Interviewer: The chemical problem here is how to grip helices that mix oily side chains with charged ones, when burying the first pays and burying the second can cost. The target is an AAA domain-containing protein from Nitrosomonas communis, possibly just one domain of it.

Target sequence: MKRLILVVGRSGQGKSYLARFLSFGHSFAALSVDEVYLDFVRTHCPMLYFDALNLYISPHYHAILKNRDHSMTHLGRDFVHEWLRYLATKILGLISLHDNVVVEGCLLDHCANEFQSAMASFGQVFVVSVVKQRYFLNDHELSMESVATLGLGMQEGV

Starting minibinder, 64 residues: MSKTLEETIKAYEDKGYTVTVEDKGNRLRAKDKDGEVLIIFRNVVEKDDKEETYWVAFDDSDFF

The two are predicted to dock like this:
Amino acid sequence: MKRLILVVGRSGQGKSYLARFLSFGHSFAALSVDEVYLDFVRTHCPMLYFDALNLYISPHYHAILKNRDHSMTHLGRDFVHEWLRYLATKILGLISLHDNVVVEGCLLDHCANEFQSAMASFGQVFVVSVVKQRYFLNDHELSMESVATLGLGMQEGV
Amino acid sequence: MSKTLEETIKAYEDKGYTVTVEDKGNRLRAKDKDGEVLIIFRNVVEKDDKEETYWVAFDDSDFF
Repeated sequence: MKRLILVVGRSGQGKSYLARFLSFGHSFAALSVDEVYLDFVRTHCPMLYFDALNLYISPHYHAILKNRDHSMTHLGRDFVHEWLRYLATKILGLISLHDNVVVEGCLLDHCANEFQSAMASFGQVFVVSVVKQRYFLNDHELSMESVATLGLGMQEGV
Repeated sequence: MSKTLEETIKAYEDKGYTVTVEDKGNRLRAKDKDGEVLIIFRNVVEKDDKEETYWVAFDDSDFF
């Protein structure tokens, strides 16, 4: 049984820490969406690469995708489609090799529900929100240990 | 499990979608009678020196 945990939240809220905990403590294969995005723009839209690098180190890099900048509106749909396909390919690559996969990044905030629906046929998919080092499945707060056991049929405890 | 382009088209047509093939067969657009639009990507994954094709569908009614 394969598990996919999508970790969403604003930059600096603790997503990478949760992903590292799952990776080192519970044998999750981890994927950073920010790193995938930099690779994507480098290979598919190199004119944006220097902007993407600057946005990667800036807390506002997602604004171009979220606000659908008017200069990007028509290219934005094709850009978003290619991005979704690219990210899906990377996630499927990990799912094919690992039973437990965690994917984290703030760029995921805009498409987490779409990915949850799209990946549902490949395994159990959970969207975990991170706010100030606190973890939520929907509105239900979880410990990191509880996140690690999602989908395993274990009774959740605190 | 890999599915062919034709198998995938038929699967969505059987669900009531009208399917358009785009990007030389790497992308499908499926529209139903209610105006719902899916974008369905061909995703190729290598495993043990074999290629497996997965078709992944996203809702494309608007940019998210």

Designer: Every structure and binding change here is a computational prediction, not an observation. Each round is compared with the baseline, the best design so far. The starting design has no reliably modelled position on the target.

Interviewer: So binder residues R42, in strand 3, and F64, in the tail, have no known partners. If we make R42Y and F64W, do we lose predicted affinity?

Designer: Yes, it falls. The placement stays uncertain, so there are no contacts to explain why.

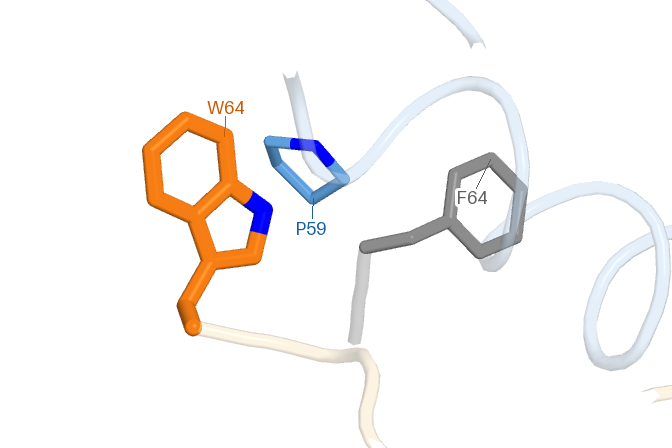
F64W near target P59, with the old binder overlaid on the new pose; close-ups show old side chains gray, new ones orange and target residues blue. Only one of the repeated predictions is pictured each time, with dashes for its possible hydrogen bonds; the text counts only contacts that most of the models share.

Interviewer: Binder V56 and F58, in strand 4, and F63, in the tail, also lack known partners. Briefly: V56T, F58Y and F63Y, and predicted binding?

Designer: They impair it. Each adds a hydroxyl, but with the complex still unsettled, I can't single out a cause.

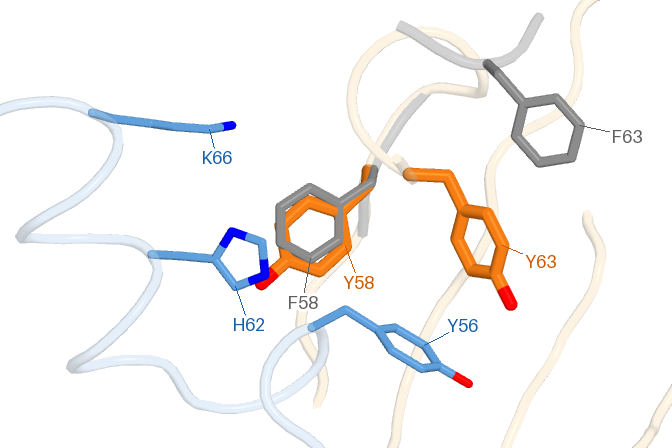
F58Y and F63Y with target Y56, H62 and K66, the old binder overlaid on the new pose.

Interviewer: Binder N43, in strand 3, has no assigned contact either. Indicate whether N43A raises, lowers or preserves predicted binding.

Designer: It raises it, and becomes the baseline. The binder now docks convincingly, with A43 against target T89. A methyl group probably lets the strand lie close to the helix, where asparagine is too large or too polar.

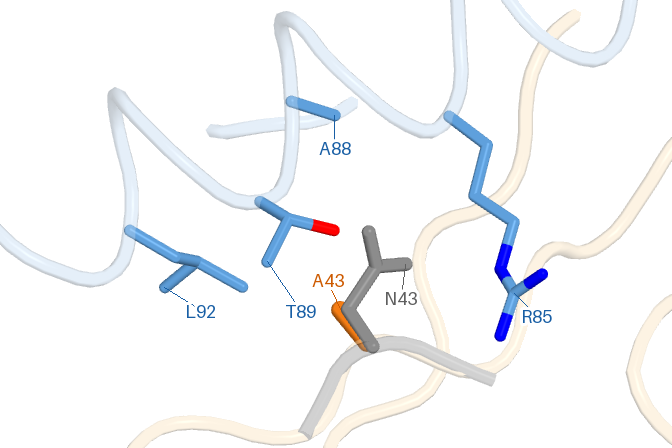
N43A with target R85, A88, T89 and L92.

Interviewer: With A43 on target T89, binder F63 rests against target L84, C111 and E114. Tell me plainly whether A43H with F63N helps or harms predicted binding.

Designer: They harm it badly, and the docking becomes unreliable. Histidine may crowd the helix, and asparagine gives up an oily ring; either could be responsible.

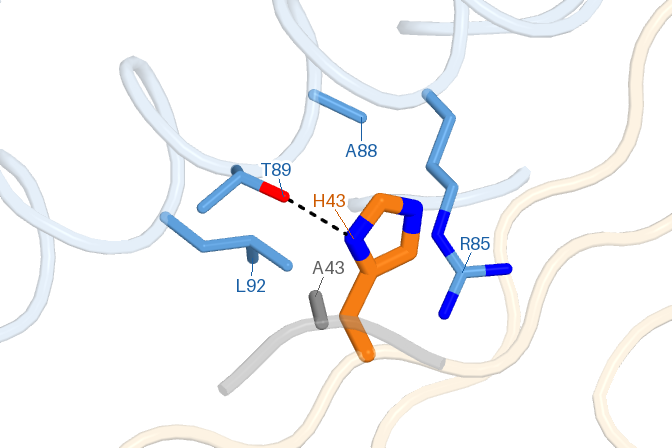
A43H with target R85, A88, T89 and L92.

Interviewer: Binder V56 touches target A118 and F122. If we make V56Y, do we lose predicted affinity?

Designer: Yes, a great deal, along with any trustworthy placement. Tyrosine's long, rigid side chain and polar tip probably don't fit this hydrophobic spot.

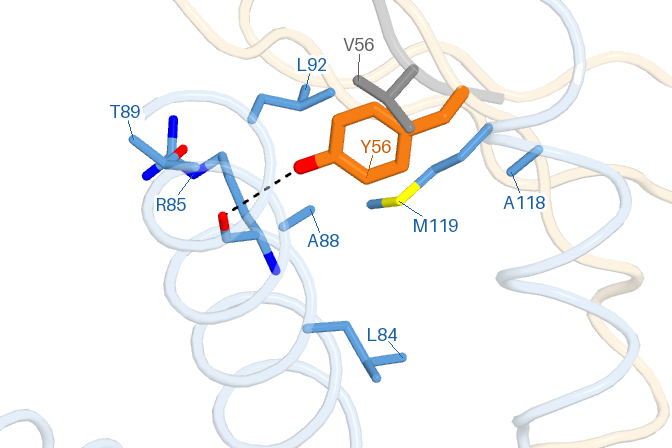
V56Y with target L84, R85, A88, T89, L92, A118 and M119.

Interviewer: Binder R42 hydrogen-bonds through its backbone to target R85, with their positive charges close together. Briefly: R42D and predicted binding?

Designer: It impairs it. D42 forms a salt bridge with R85, and binder F58 gains target L84. But the backbone bond goes, binder N26 loses its hydrogen bond and packing with R85, and binder F41 loses L84. Those losses apparently outweigh the charge pairing.

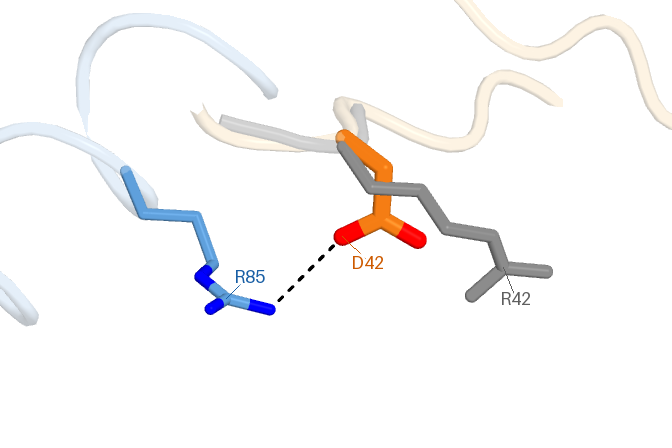
R42D with target R85.

Interviewer: Binder R27, in strand 2, forms a salt bridge with target D78 and lies against target H81, while R42 has its backbone bond. Indicate whether R27Y with R42Q raises, lowers or preserves predicted binding.

Designer: The pair lowers it. Q42 keeps the backbone bond and F58 gains target L84, but Y27 finds no lasting partner and N26 again leaves target R85. Easing like-charge encounters, including binder D23 with target E82, seemingly can't repay the lost contacts.

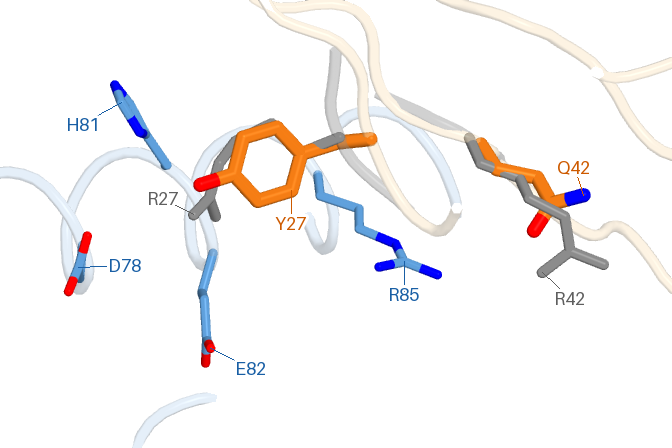
R27Y and R42Q with target D78, H81, E82 and R85.

Interviewer: Binder F41, in strand 3, nestles against target H81, L84 and R85. Tell me plainly whether F41W helps or harms predicted binding.

Designer: It harms it severely, leaving no dependable complex. The larger double ring probably holds the strand away from the helix.

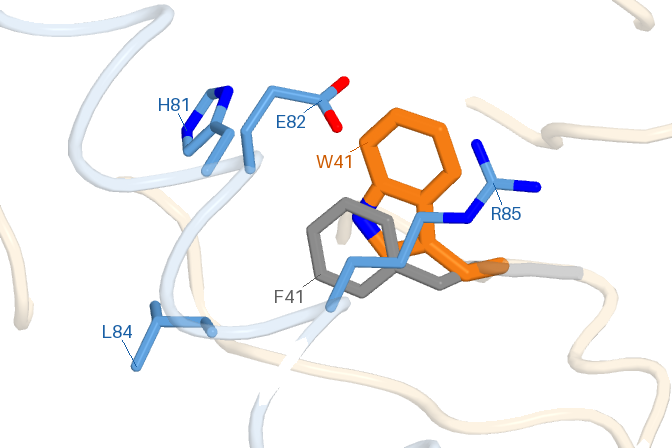
F41W with target H81, E82, L84 and R85.

Interviewer: Binder F58 covers target A88, E114, F115 and A118, and R42 bonds to target R85. If we make R42D and F58L, do we lose predicted affinity?

Designer: Yes, heavily, and the binder's position becomes uncertain. R42D alone is less damaging and stays docked, which implicates F58L, at least in this pairing. Leucine may not fill the space the ring occupies.

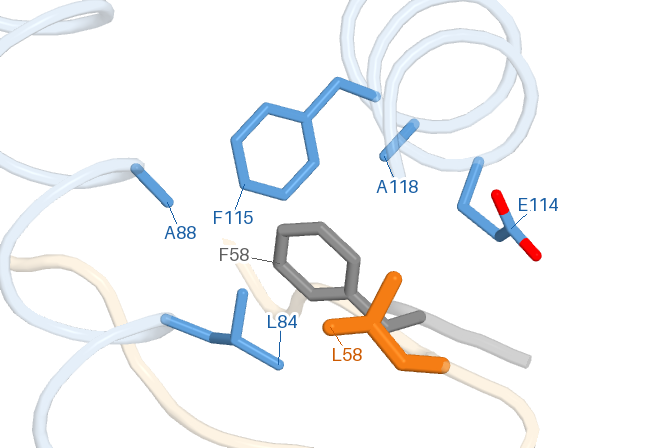
F58L with target L84, A88, E114, F115 and A118.

Interviewer: Besides F41 on target H81, L84 and R85, binder K47 touches target S96, and binder F64 meets target R77, V80 and H81. Briefly: F41Q, K47Y and F64E, and predicted binding?

Designer: They impair it greatly, with no credible docking left. Trading two phenyl rings for polar groups plausibly strips away packing, though the three effects can't be separated.

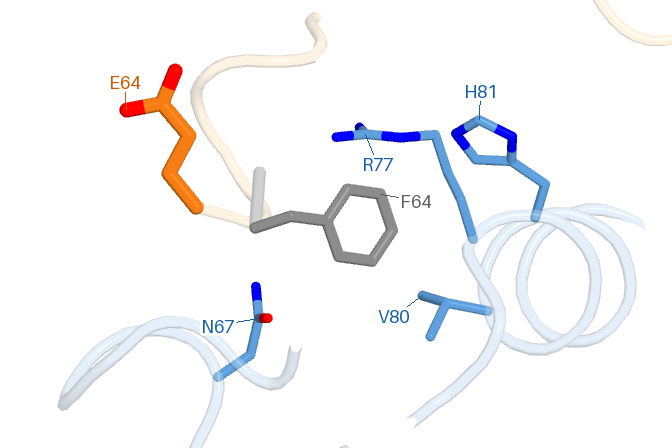
F64E with target N67, R77, V80 and H81, the variant overlaid on the earlier design's pose.

Interviewer: Back to binder V56, against target A118 and F122. Indicate whether V56L raises, lowers or preserves predicted binding.

Designer: It raises it, so L56 joins the baseline. It reaches target A88 and L92 and keeps F122, though the A118 contact goes, as do N26's hydrogen bond to target R85 and F64's contact with target V80. Leucine seems to span the two helices, being longer than valine yet slimmer and more flexible than tyrosine.

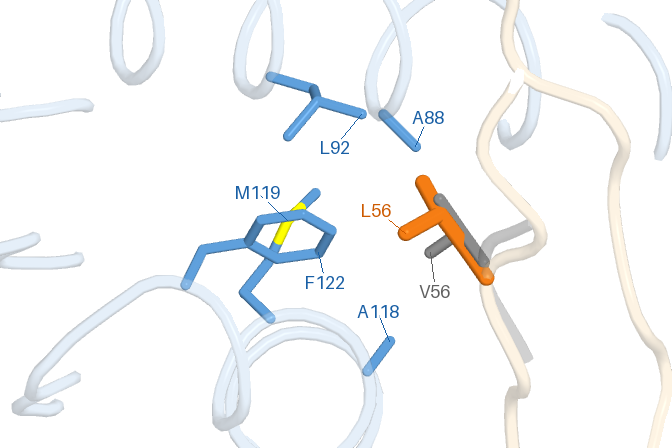
V56L with target A88, L92, A118, M119 and F122.

Interviewer: Binder Y54, in strand 4, leans on target L92 and F122. Tell me plainly whether Y54H helps or harms predicted binding.

Designer: Neither, really, so the baseline stands. Histidine touches the same two residues, suggesting either flat ring will serve.

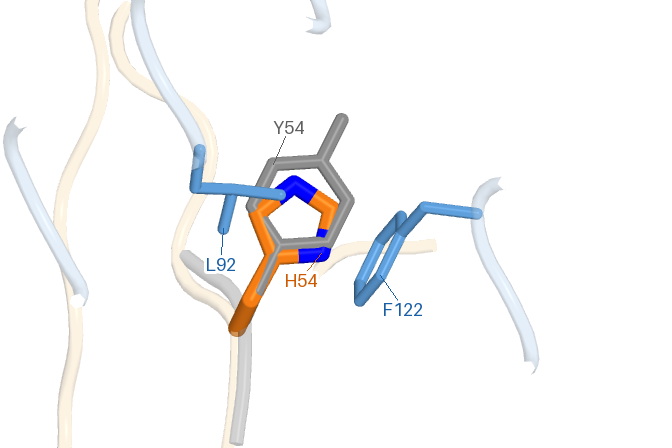
Y54H with target L92 and F122.

Interviewer: R27 still pairs with target D78 and touches target H81. If we make R27P, do we lose predicted affinity?

Designer: Yes, sharply, and the modelled complex is no longer reliable. Proline can't make the salt bridge and, lacking a backbone NH, may also disrupt the strand.

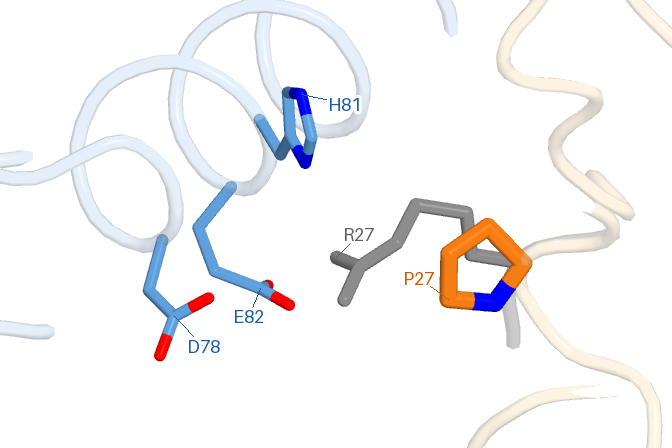
R27P with target D78, H81 and E82.

Interviewer: F41 lies on target H81, L84 and R85, and F63 now on target L84, H110 and C111. Briefly: F41D and F63Y, and predicted binding?

Designer: They impair it severely, and no placement is convincing. Burying aspartate beside L84 would be costly, but tyrosine's added hydroxyl could contribute too.

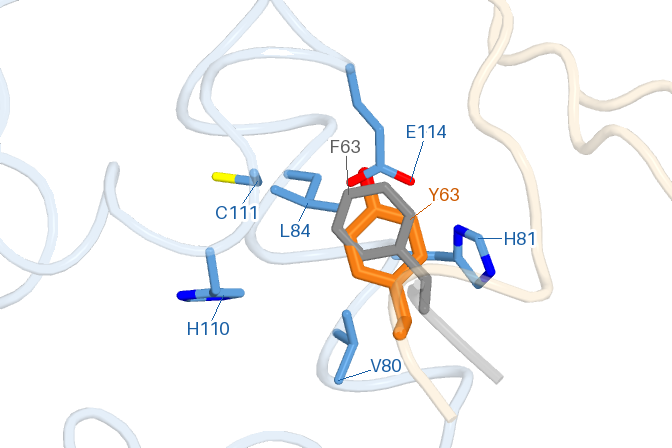
F63Y with target V80, H81, L84, H110, C111 and E114.

Interviewer: R27 and F63 have those same partners, and binder A57, in strand 4, only grazes target A118. Indicate whether R27S, A57V and F63D together raise, lower or preserve predicted binding.

Designer: They lower it. Neither S27 nor D63 holds a steady contact, and V57 still just brushes A118. Binder E22 gains a salt bridge with target R77, and binder I39 meets target H81, apparently too little to replace the arginine and the ring.

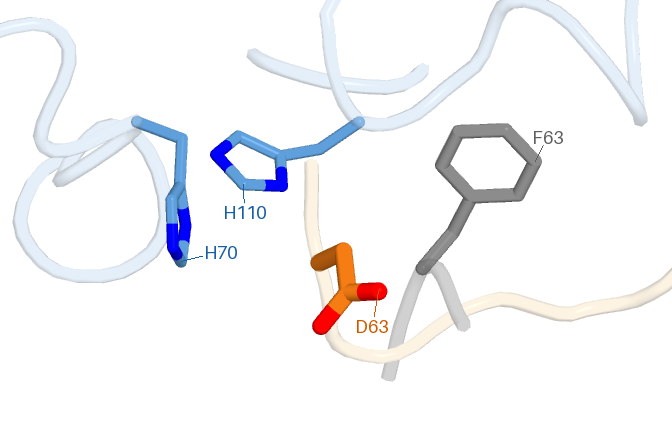
F63D with target H70 and H110, the old binder overlaid on the new pose.

Interviewer: Binder V45, in strand 3, sits on target L92 and G93, and Y54 on target L92 and F122. Tell me plainly whether V45I with Y54H helps or harms predicted binding.

Designer: They help, and both enter the baseline, with their partners unchanged. Since Y54H alone makes little difference, V45I is the likelier cause. Its extra carbon may fill space over G93, which has no side chain.

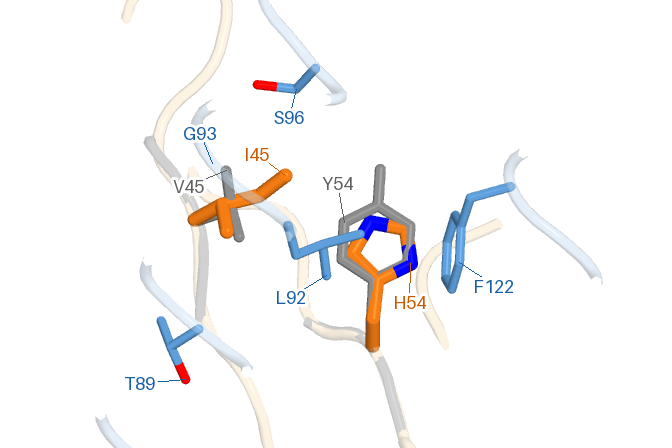
V45I and Y54H with target T89, L92, G93, S96 and F122.

Interviewer: F41 touches target H81, L84 and R85. Binder D59, in strand 4, skims target E114, and binder D62, in the tail, has a backbone hydrogen bond to target N67. If we make F41L, D59N and D62S, do we lose predicted affinity?

Designer: No, we gain it, and all three carry forward. L41 keeps L84 and R85. N59 bonds to E114 through its backbone, while S62 hydrogen-bonds to and rests against it. Elsewhere, binder I39 and D60 engage target H81 and L56 regains target A118, while F58 loses target A88 and binder S61 its bond to E114. Removing two negative charges near a glutamate plausibly helps, but no substitution is tested alone.

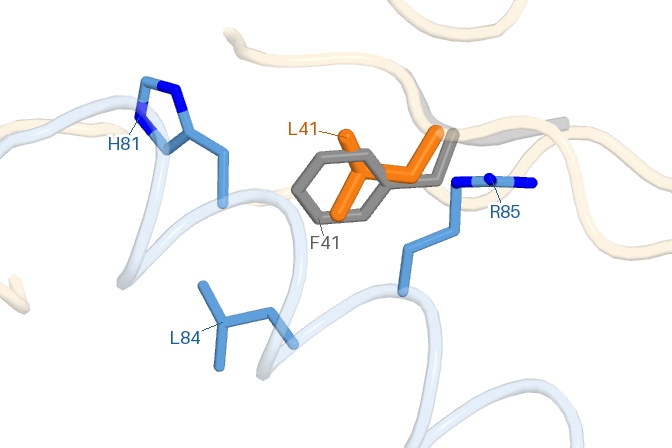
F41L with target H81, L84 and R85.

Interviewer: Binder D60, in the tail, has a salt bridge with target R77 and a hydrogen bond to target H81. Briefly: D60E and predicted binding?

Designer: No real effect, so D60 stays. Glutamate keeps the salt bridge and drops the hydrogen bond, suggesting the charge matters more.

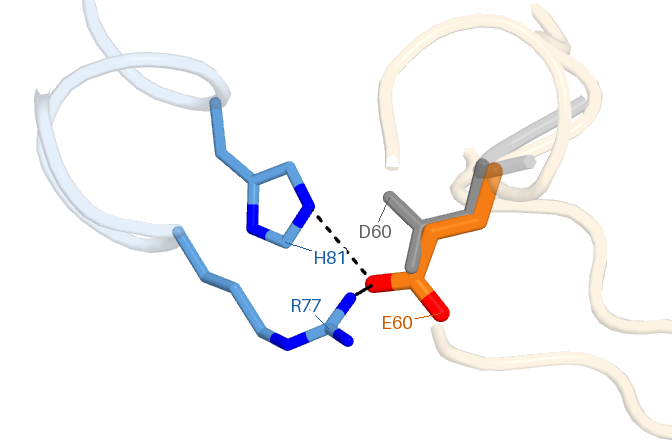
D60E with target R77 and H81.

Interviewer: Which design comes out best?

Designer: The one with F41L, N43A, V45I, Y54H, V56L, D59N and D62S. Its interface is confidently modelled, and its predicted binding is far better than the starting design's.

Final sequence: MSKTLEETIKAYEDKGYTVTVEDKGNRLRAKDKDGEVLIILRAVIEKDDKEETHWLAFNDSSFF

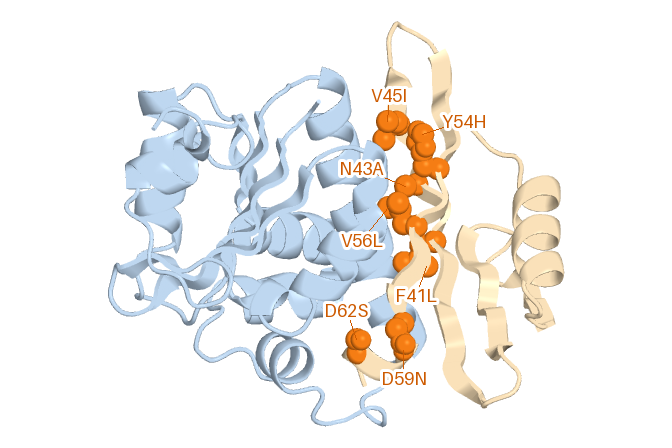
The final complex, with the target pale blue, the binder pale orange and side chains that differ from the start as orange spheres.

Interviewer: What does this target want from a binder?

Designer: The predictions favor well-fitted hydrophobic side chains along strands 3 and 4. That means alanine at binder position 43 against target T89, isoleucine at 45 over target L92 and G93, and leucine at 56 among target A88, L92, A118 and F122. Leucine or phenylalanine suits 41, beside target L84, and tyrosine or histidine suits 54. They also favor keeping phenylalanine at 58, 63 and 64, though that evidence comes from combined substitutions.

Around this core, they favor binder R27 opposite target D78, an acid at 60 opposite target R77, neutral polar residues at 59 and 62 beside target E114, and the backbone bond from R42 to target R85.

They disfavor oversized rings at 41 and 56, proline at 27 and, less certainly, polar replacements for the phenylalanines. They also caution against adding a salt bridge that costs the packing and hydrogen bonds around it.